Engineer: The target is a hemerythrin family protein from Treponemataceae: MENILTWKDELATGFADVDLQHKKLILIINDIHVAMNEPETTYATGMAKALKRLTEYTYYHFEEEEKFMKLHDYPEFEAHHLEHQSFIEQVGKQIKTLSKANSEDGFLFYRFLGSWLINHIAKSDQAWASFVSEKTLND

The starting minibinder is: QNEKKKKKIILSFLKLQLTTAEFILSIVQEVLKNSSDNDKDTDELKELQFLLQDEIDDIREMIKELKQ

Here is the predicted structure of the unmutated complex.
């Protein structure tokens, strides 16, 4: 029963839209975990659905988050953008290694997604959230 | 400069979508190769195969146009 990524209140940025998007990403990553454990007859359709949701929602979320950082003149925007870029590229690399018969690769992919998201939210997202919170308090 | 960064991230997402579609297509093709054509359970996979090929073709065209 370990292995299910769950929301924790310490991940909250304090910005409701972003926190909802982060919660949604957690659900999407868990759907990938479920799809990886599907029987052979439903595995392809389950993975197609889950990976499509991951790709599309990640694009939406990164675009929204970066727009918010730019709106508030977050000084470390470029470094944050590179983290988003690196994730997109790493996901693609990991999918290429998922080929078929190795259940360990699927588990490592899920662990990569969960670990990246939690660390990114807990560190990089807290950094812009703290900056924006301080800026809006002084306005 | 902002247009160049937007182009780069869009290209990265298109490449990810392509990789994803190709991965799923390879799984679908393997399952269908090992299945009987009379199996009702394969109808959904045959539809997915068609949609994935169409999606792959579209994504490749979008990548080509973006790189121009």
């Amino acid at each position: 029963m370990e292995n299910i990524l769950t929301w924790k209140d310490e991940l909250a940025t304090g910005f409701a839209d972003v926190d909802l998007q982060h919660k949604k990403l957690i659900l999407i990553i868990n759907d990938i975990h479920v799809a990886m454990n599907e029987p052979e007859t439903t595995y392809a359709t389950g993975m197609a659905k889950a990976l499509k949701r991951l790709t599309e929602y990640t694009y939406y979320h990164f675009e929204e988050e970066e727009k918010f950082m730019k709106l508030h003149d977050y000084p470390e925007f470029e470094a944050h953008h590179l983290e988003h870029q690196s994730f997109i590229e790493q996901v693609g690399k990991q999918i290429k290694t998922l080929s078929k018969a190795n259940s360990e690769d699927g588990f490592l992919f899920y662990r990569f997604l969960g670990s990246w998201l939690i660390n990114h939210i807990a560190k990089s997202d807290q950094a812009w959230a703290s900056f924006v919170s301080e800026k809006t308090l002084n306005d | 400069q902002n247009e160049k960064k937007k182009k780069k991230i869009i290209l990265s997402f298109l490449k990810l979508q392509l990789t994803t579609a190709e991965f799923i297509l390879s799984i679908v093709q393997e399952v269908l190769k090992n299945s009987s054509d009379n199996d009702k359970d394969t109808d959904e996979l045959k539809e997915l195969q068609f949609l994935l090929q169409d999606e792959i073709d579209d994504i490749r065209e979008m990548i080509k146009e973006l790189k121009q």

Analyst: Nothing here is measured; all structures and outcomes are computed predictions.

Engineer: The first trial puts glutamate in place of the binder's Lys5, isoleucine in place of Glu30, alanine in place of Leu48 and aspartate in place of Glu55. Lys5 and Glu55 form salt bridges with target Glu78 and Lys52, and Leu48 touches target Thr45. Before I order this, does it hurt binding?

Analyst: Yes, predicted binding suffers badly, and no reliable pose emerges. Disturbing both salt bridges may contribute.

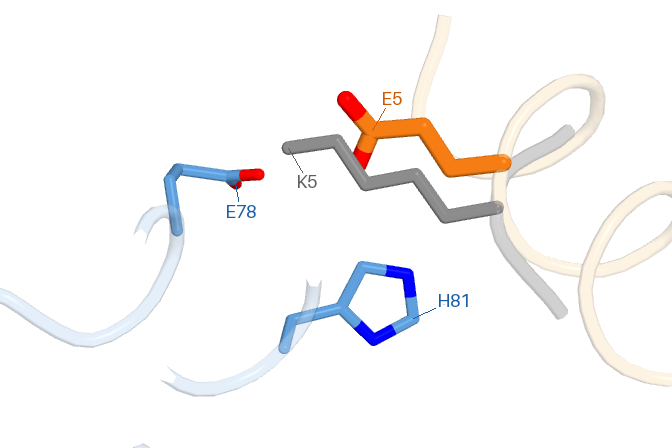
Glutamate in place of Lys5 near target Glu78 and His81, with the old side chain gray, the new orange and target residues blue. Here and below, any dashes link polar atoms that lie close in one sampled model; the text follows the consensus of the predictions, so the two can differ.

Engineer: Back on the starting design, should alanine in place of Lys5 and leucine in place of Ile9 be avoided? Ile9 rests against target His81 and Ile88.

Analyst: No, they boost predicted binding, making this the parent for further mutations. Ala5 meets target Phe77, while Leu9 reaches target Tyr59, Phe62 and Glu63. Better nonpolar packing may outweigh the lost salt bridge.

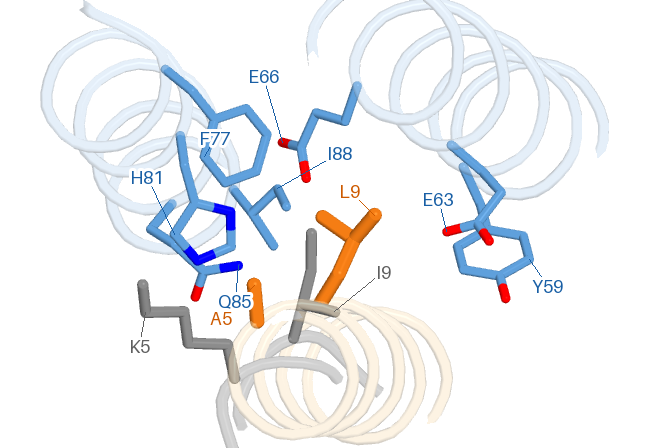
Leucine in place of Ile9 and alanine in place of Lys5, near target Tyr59, Phe77 and His81.

Engineer: Binder Phe13 touches target Thr58, Tyr59, Phe62 and Ile88; binder Leu16 touches target Thr55, Ile88 and Val91. Judge leucine in place of Phe13 with tryptophan in place of Leu16: does binding drop?

Analyst: Yes, predicted binding drops sharply, with no convincing pose. Tryptophan may crowd its site, or the phenylalanine ring may be missed.

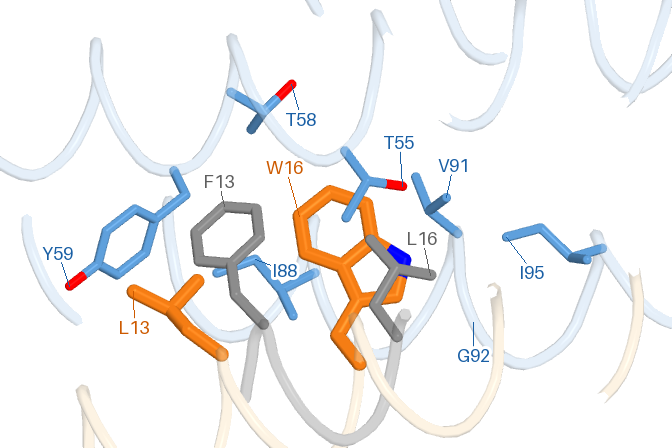
Tryptophan in place of Leu16 and leucine in place of Phe13, near target Tyr59, Ile88 and Val91.

Engineer: Characterise the effect of tyrosine in place of Ile10, which contacts target Tyr59.

Analyst: Favourable: modelled binding improves, and this becomes the parent. Tyr10 keeps that partner, perhaps benefiting from ring-to-ring packing. Binder Lys8 gains a backbone hydrogen bond to target Gln85, and binder Phe13 trades target Thr58, Phe62 and Ile88 for Glu56.

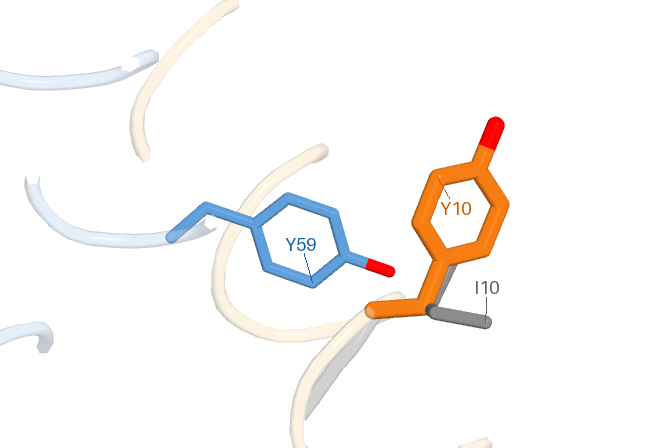
Tyrosine in place of Ile10, beside target Tyr59.

Engineer: Take valine in place of Leu9, asparagine in place of Ser12, glutamine in place of Leu16 and valine in place of Ile27. Ser12 hydrogen-bonds to target Gln85; Ile27 meets target Tyr43 and Ala44. Is binding preserved, improved or reduced?

Analyst: Greatly reduced in the prediction, which cannot place the binder confidently. Polar glutamine facing target Ile88 and Val91 is one suspect.

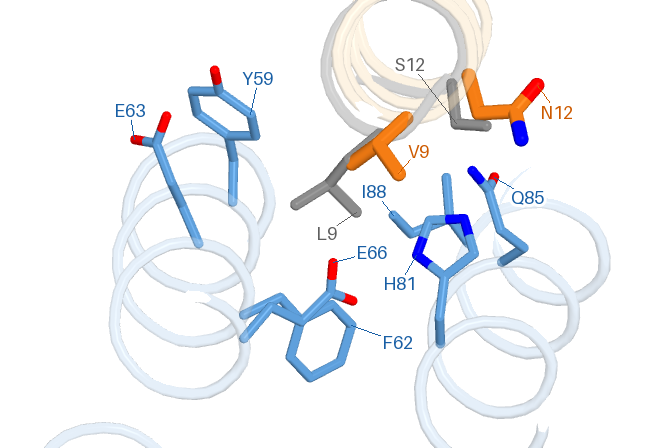
Valine in place of Leu9 and asparagine in place of Ser12, overlaid on the parent's pose near target Phe62 and Gln85.

Engineer: Does alanine in place of Leu16, with serine in place of Asp41, hurt binding? Unlike Leu16, Asp41 has no steady target partner.

Analyst: Yes, computed binding suffers. Ala16 only grazes target Thr55 and Ile88, and the hydrogen bonds to target Gln85 disappear. Alanine probably underfills this hydrophobic site.

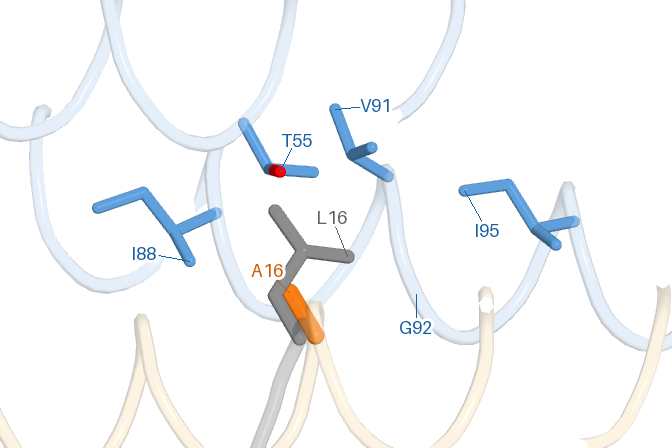
Alanine in place of Leu16, near target Thr55, Ile88 and Val91.

Engineer: Binder Ala5 sits against target Phe77 and His81. Should methionine in place of Ala5 be avoided?

Analyst: Not necessarily; it's predicted to be about neutral, so the parent stays. Methionine also reaches target Glu78, apparently for little gain.

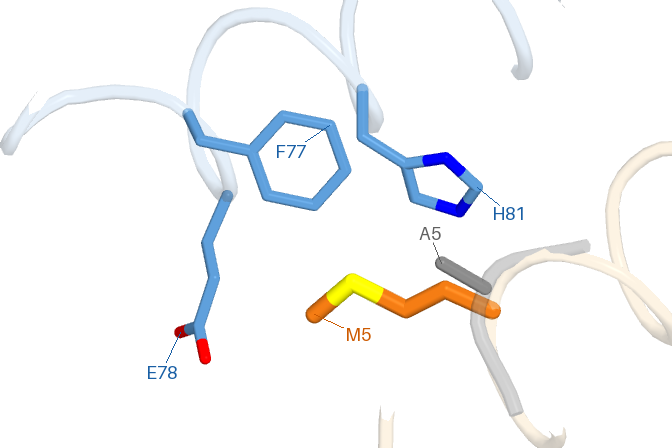
Methionine in place of Ala5, near target Phe77, Glu78 and His81.

Engineer: Judge glutamate in place of Asn2, methionine in place of Ile24, glutamine in place of Glu30 and phenylalanine in place of Asp41. Asn2 touches target Lys70; Ile24 touches target Met47 and Ala48. Does binding drop?

Analyst: Yes, modelled binding drops steeply. Met24 loses target Met47, Glu2 keeps its partner, and the others still lack steady contacts. That hardly explains so large a fall.

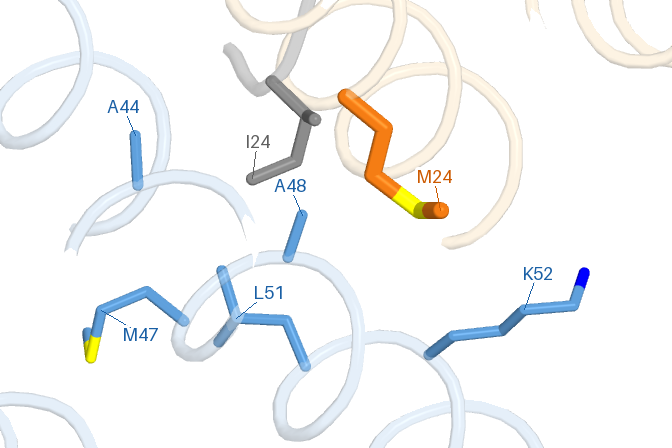
Methionine in place of Ile24, near target Met47 and Ala48.

Engineer: Characterise histidine in place of Ser12, which contacts target Gln85 and Ile88.

Analyst: Neutral: predicted binding is essentially unaltered, and serine stays. Histidine lies against both, possibly offsetting the lost hydrogen bonds to Gln85.

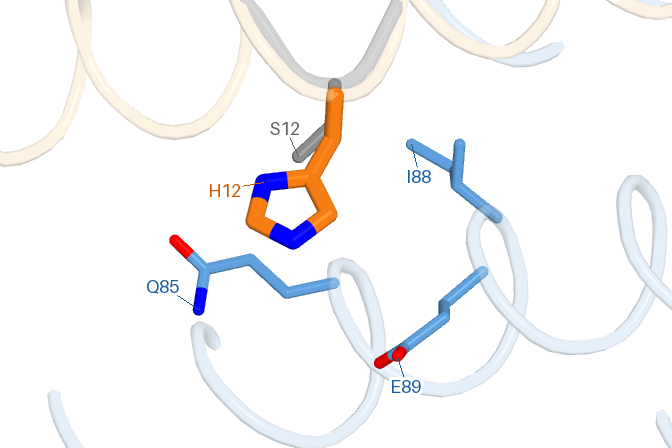
Histidine in place of Ser12, near target Gln85, Ile88 and Glu89.

Engineer: Binder Phe13 now lies along target Thr55, Glu56 and Tyr59. Is binding preserved, improved or reduced with lysine in place of Phe13 and proline in place of Leu16?

Analyst: Heavily reduced, by prediction, with no dependable pose. Proline likely distorts the binder's first helix, while lysine sacrifices aromatic packing.

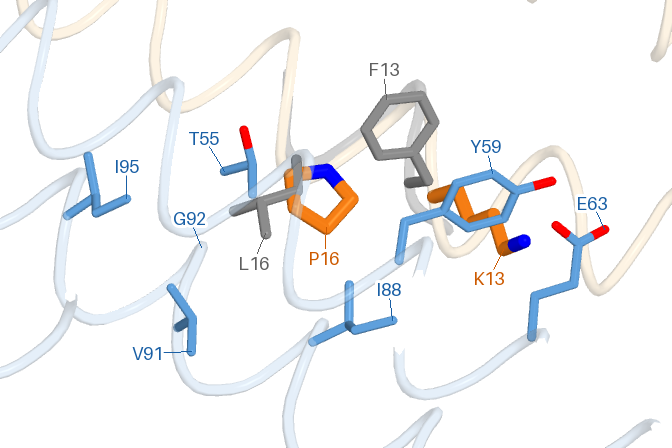
Proline in place of Leu16 and lysine in place of Phe13, overlaid on the parent's pose near target Thr55, Tyr59 and Ile88.

Engineer: Consider arginine in place of Lys6, threonine in place of Lys8, asparagine in place of Glu30 and glycine in place of Asp41. Lys6 brushes target Glu63, and Lys8 has its backbone bond to target Gln85. Before I order, does this hurt binding?

Analyst: No, it's computed as essentially neutral, and the parent stands. Thr8 hydrogen-bonds to target His81 instead, perhaps an even trade; the others make little or no contact.

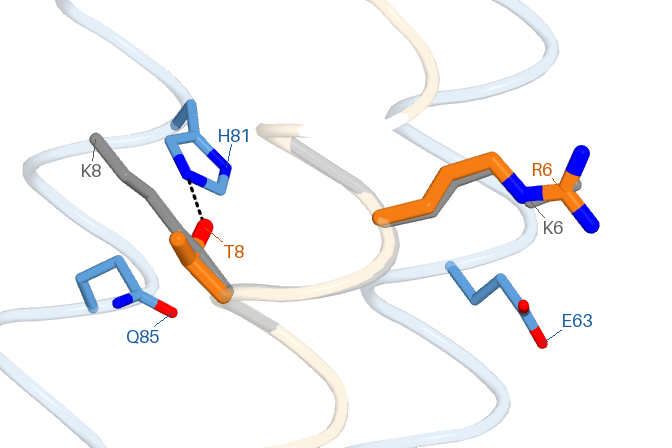
Threonine in place of Lys8 and arginine in place of Lys6, near target Glu63, His81 and Gln85.

Engineer: Should I avoid combining asparagine in place of Ala5, valine in place of Leu16, tryptophan in place of Ile27 and glutamine in place of Glu30? The first three have target partners including Phe77, Val91 and Tyr43, respectively.

Analyst: Yes, expected binding plunges. Trp27 adds target Glu40 and Lys100, and Asn5 hydrogen-bonds to target Glu78 but leaves Phe77. Val16 no longer reaches target Val91. Lost hydrophobic packing may dominate, though no mutation is isolated.

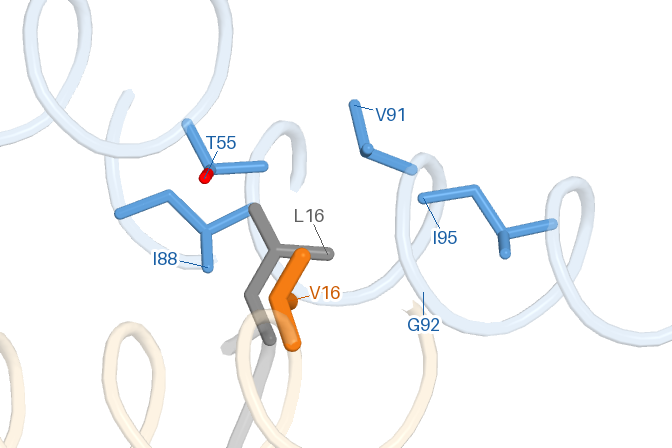
Valine in place of Leu16, near target Thr55, Ile88 and Val91.

Engineer: Judge leucine in place of Asn2, lysine in place of Gln17, valine in place of Thr19 and valine in place of Ile27. Gln17 skims target Thr55 and Glu56; Thr19 meets target Gly92, Ile95 and Lys96. Does binding drop?

Analyst: No, predicted binding climbs, giving a new parent. Val19 touches target Ile95 and Lys96, and Val27 touches target Ala44, Thr45 and Lys100. Binder Thr20 gains a hydrogen bond to target Thr55, and binder Phe23 adds target Ala48 and Lys100. Together, the mutations may seat the helix better.

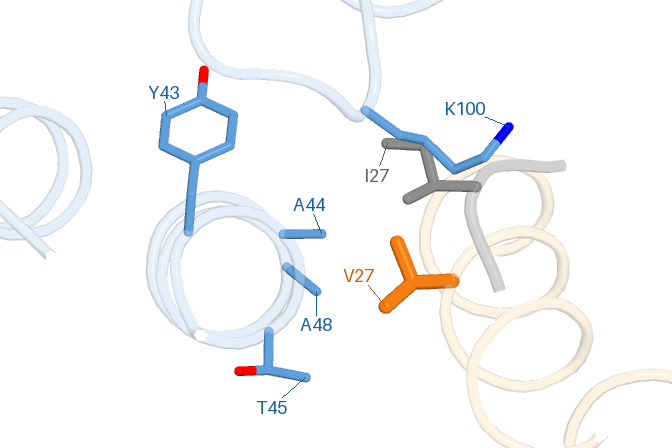
Valine in place of Ile27, near target Ala44, Thr45 and Lys100.

Engineer: Characterise leucine in place of Val19, isoleucine in place of Phe23, glutamine in place of Glu30 and phenylalanine in place of Val31. Phe23 nestles among target Met47, Ala48, Leu51, Leu98 and Lys100; the last two only skim the target.

Analyst: Very unfavourable: modelled binding suffers greatly, and the pose changes. Ile23 moves to target Gly92, Ile95 and Lys96, binder Leu19 loses steady contact, and binder Gln30 and Phe31 reach target Ser99. The Phe23 ring may be what holds the helix in register.

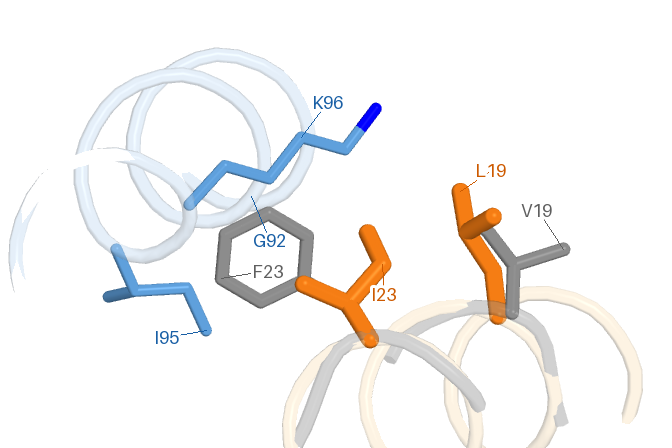
Isoleucine in place of Phe23 and leucine in place of Val19, with the parent overlaid on the new pose near target Gly92, Ile95 and Lys96.

Engineer: Is binding preserved, improved or reduced with tyrosine in place of Leu9 and histidine in place of Val31? Leu9 contacts target Tyr59, Phe62 and Glu63; Val31 grazes target Thr45.

Analyst: Reduced, in the prediction. His31 hydrogen-bonds to target Thr45, but Tyr9 swings toward target His81, His84, Gln85 and Ile88, and contacts with target Lys70 and Phe77 are lost. The larger ring may displace the start of the helix.

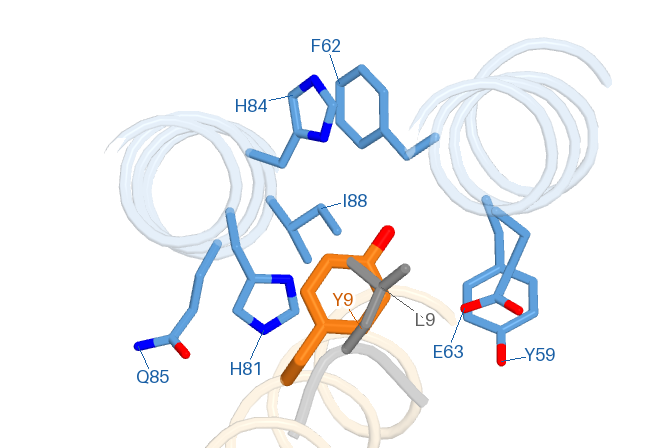
Tyrosine in place of Leu9, near target Tyr59, Phe62 and His81.

Engineer: Before I order serine in place of Val27, which touches target Ala44, Thr45 and Lys100, does it hurt binding?

Analyst: Yes, predicted binding suffers. Serine keeps only Ala44, and binder Phe23 loses target Ala48 and Lys100, suggesting that valine's compact nonpolar shape supports neighbouring packing.

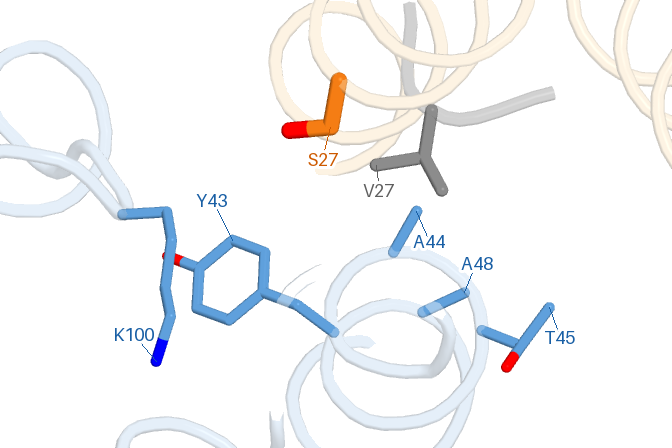
Serine in place of Val27, near target Ala44, Thr45 and Lys100.

Engineer: Which design is best overall?

Analyst: The current parent, carrying Leu2, Ala5, Leu9, Tyr10, Lys17, Val19 and Val27, is predicted to bind far better than the start: QLEKAKKKLYLSFLKLKLVTAEFILSVVQEVLKNSSDNDKDTDELKELQFLLQDEIDDIREMIKELKQ

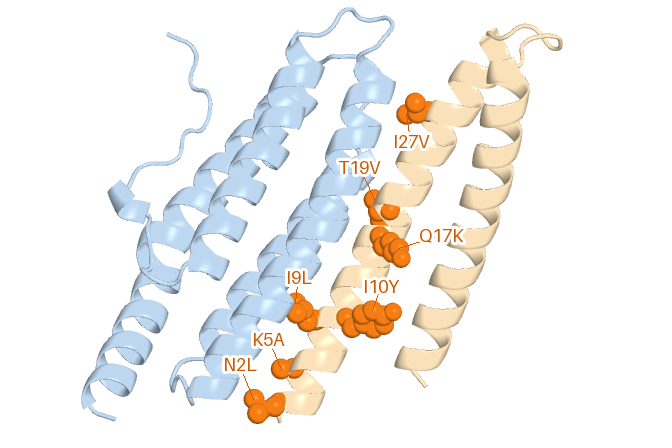
The final complex, with the target pale blue, the binder pale orange and side chains that differ from the start as orange spheres.

Engineer: What does this target want from a binder?

Analyst: The predictions favour one helix with a largely hydrophobic face. Binder Leu9, Tyr10 and Phe13 gather around target Tyr59; binder Leu16 fits against target Ile88 and Val91; and binder Val19, Phe23 and Val27 cover target Ile95, Leu51 and Ala44, respectively. Binder Ser12 and Thr20 add hydrogen bonds, though position 12 tolerates histidine, as position 5 does methionine.

They favour keeping leucine at 9 and 16, aromatic rings at 10, 13 and 23, and valine at 27, while avoiding serine at 27 and smaller, bulkier, polar or helix-breaking residues at 16. Of these preferences, only tyrosine at 10 and valine over serine at 27 rest on single mutations; the rest are inferred from combinations.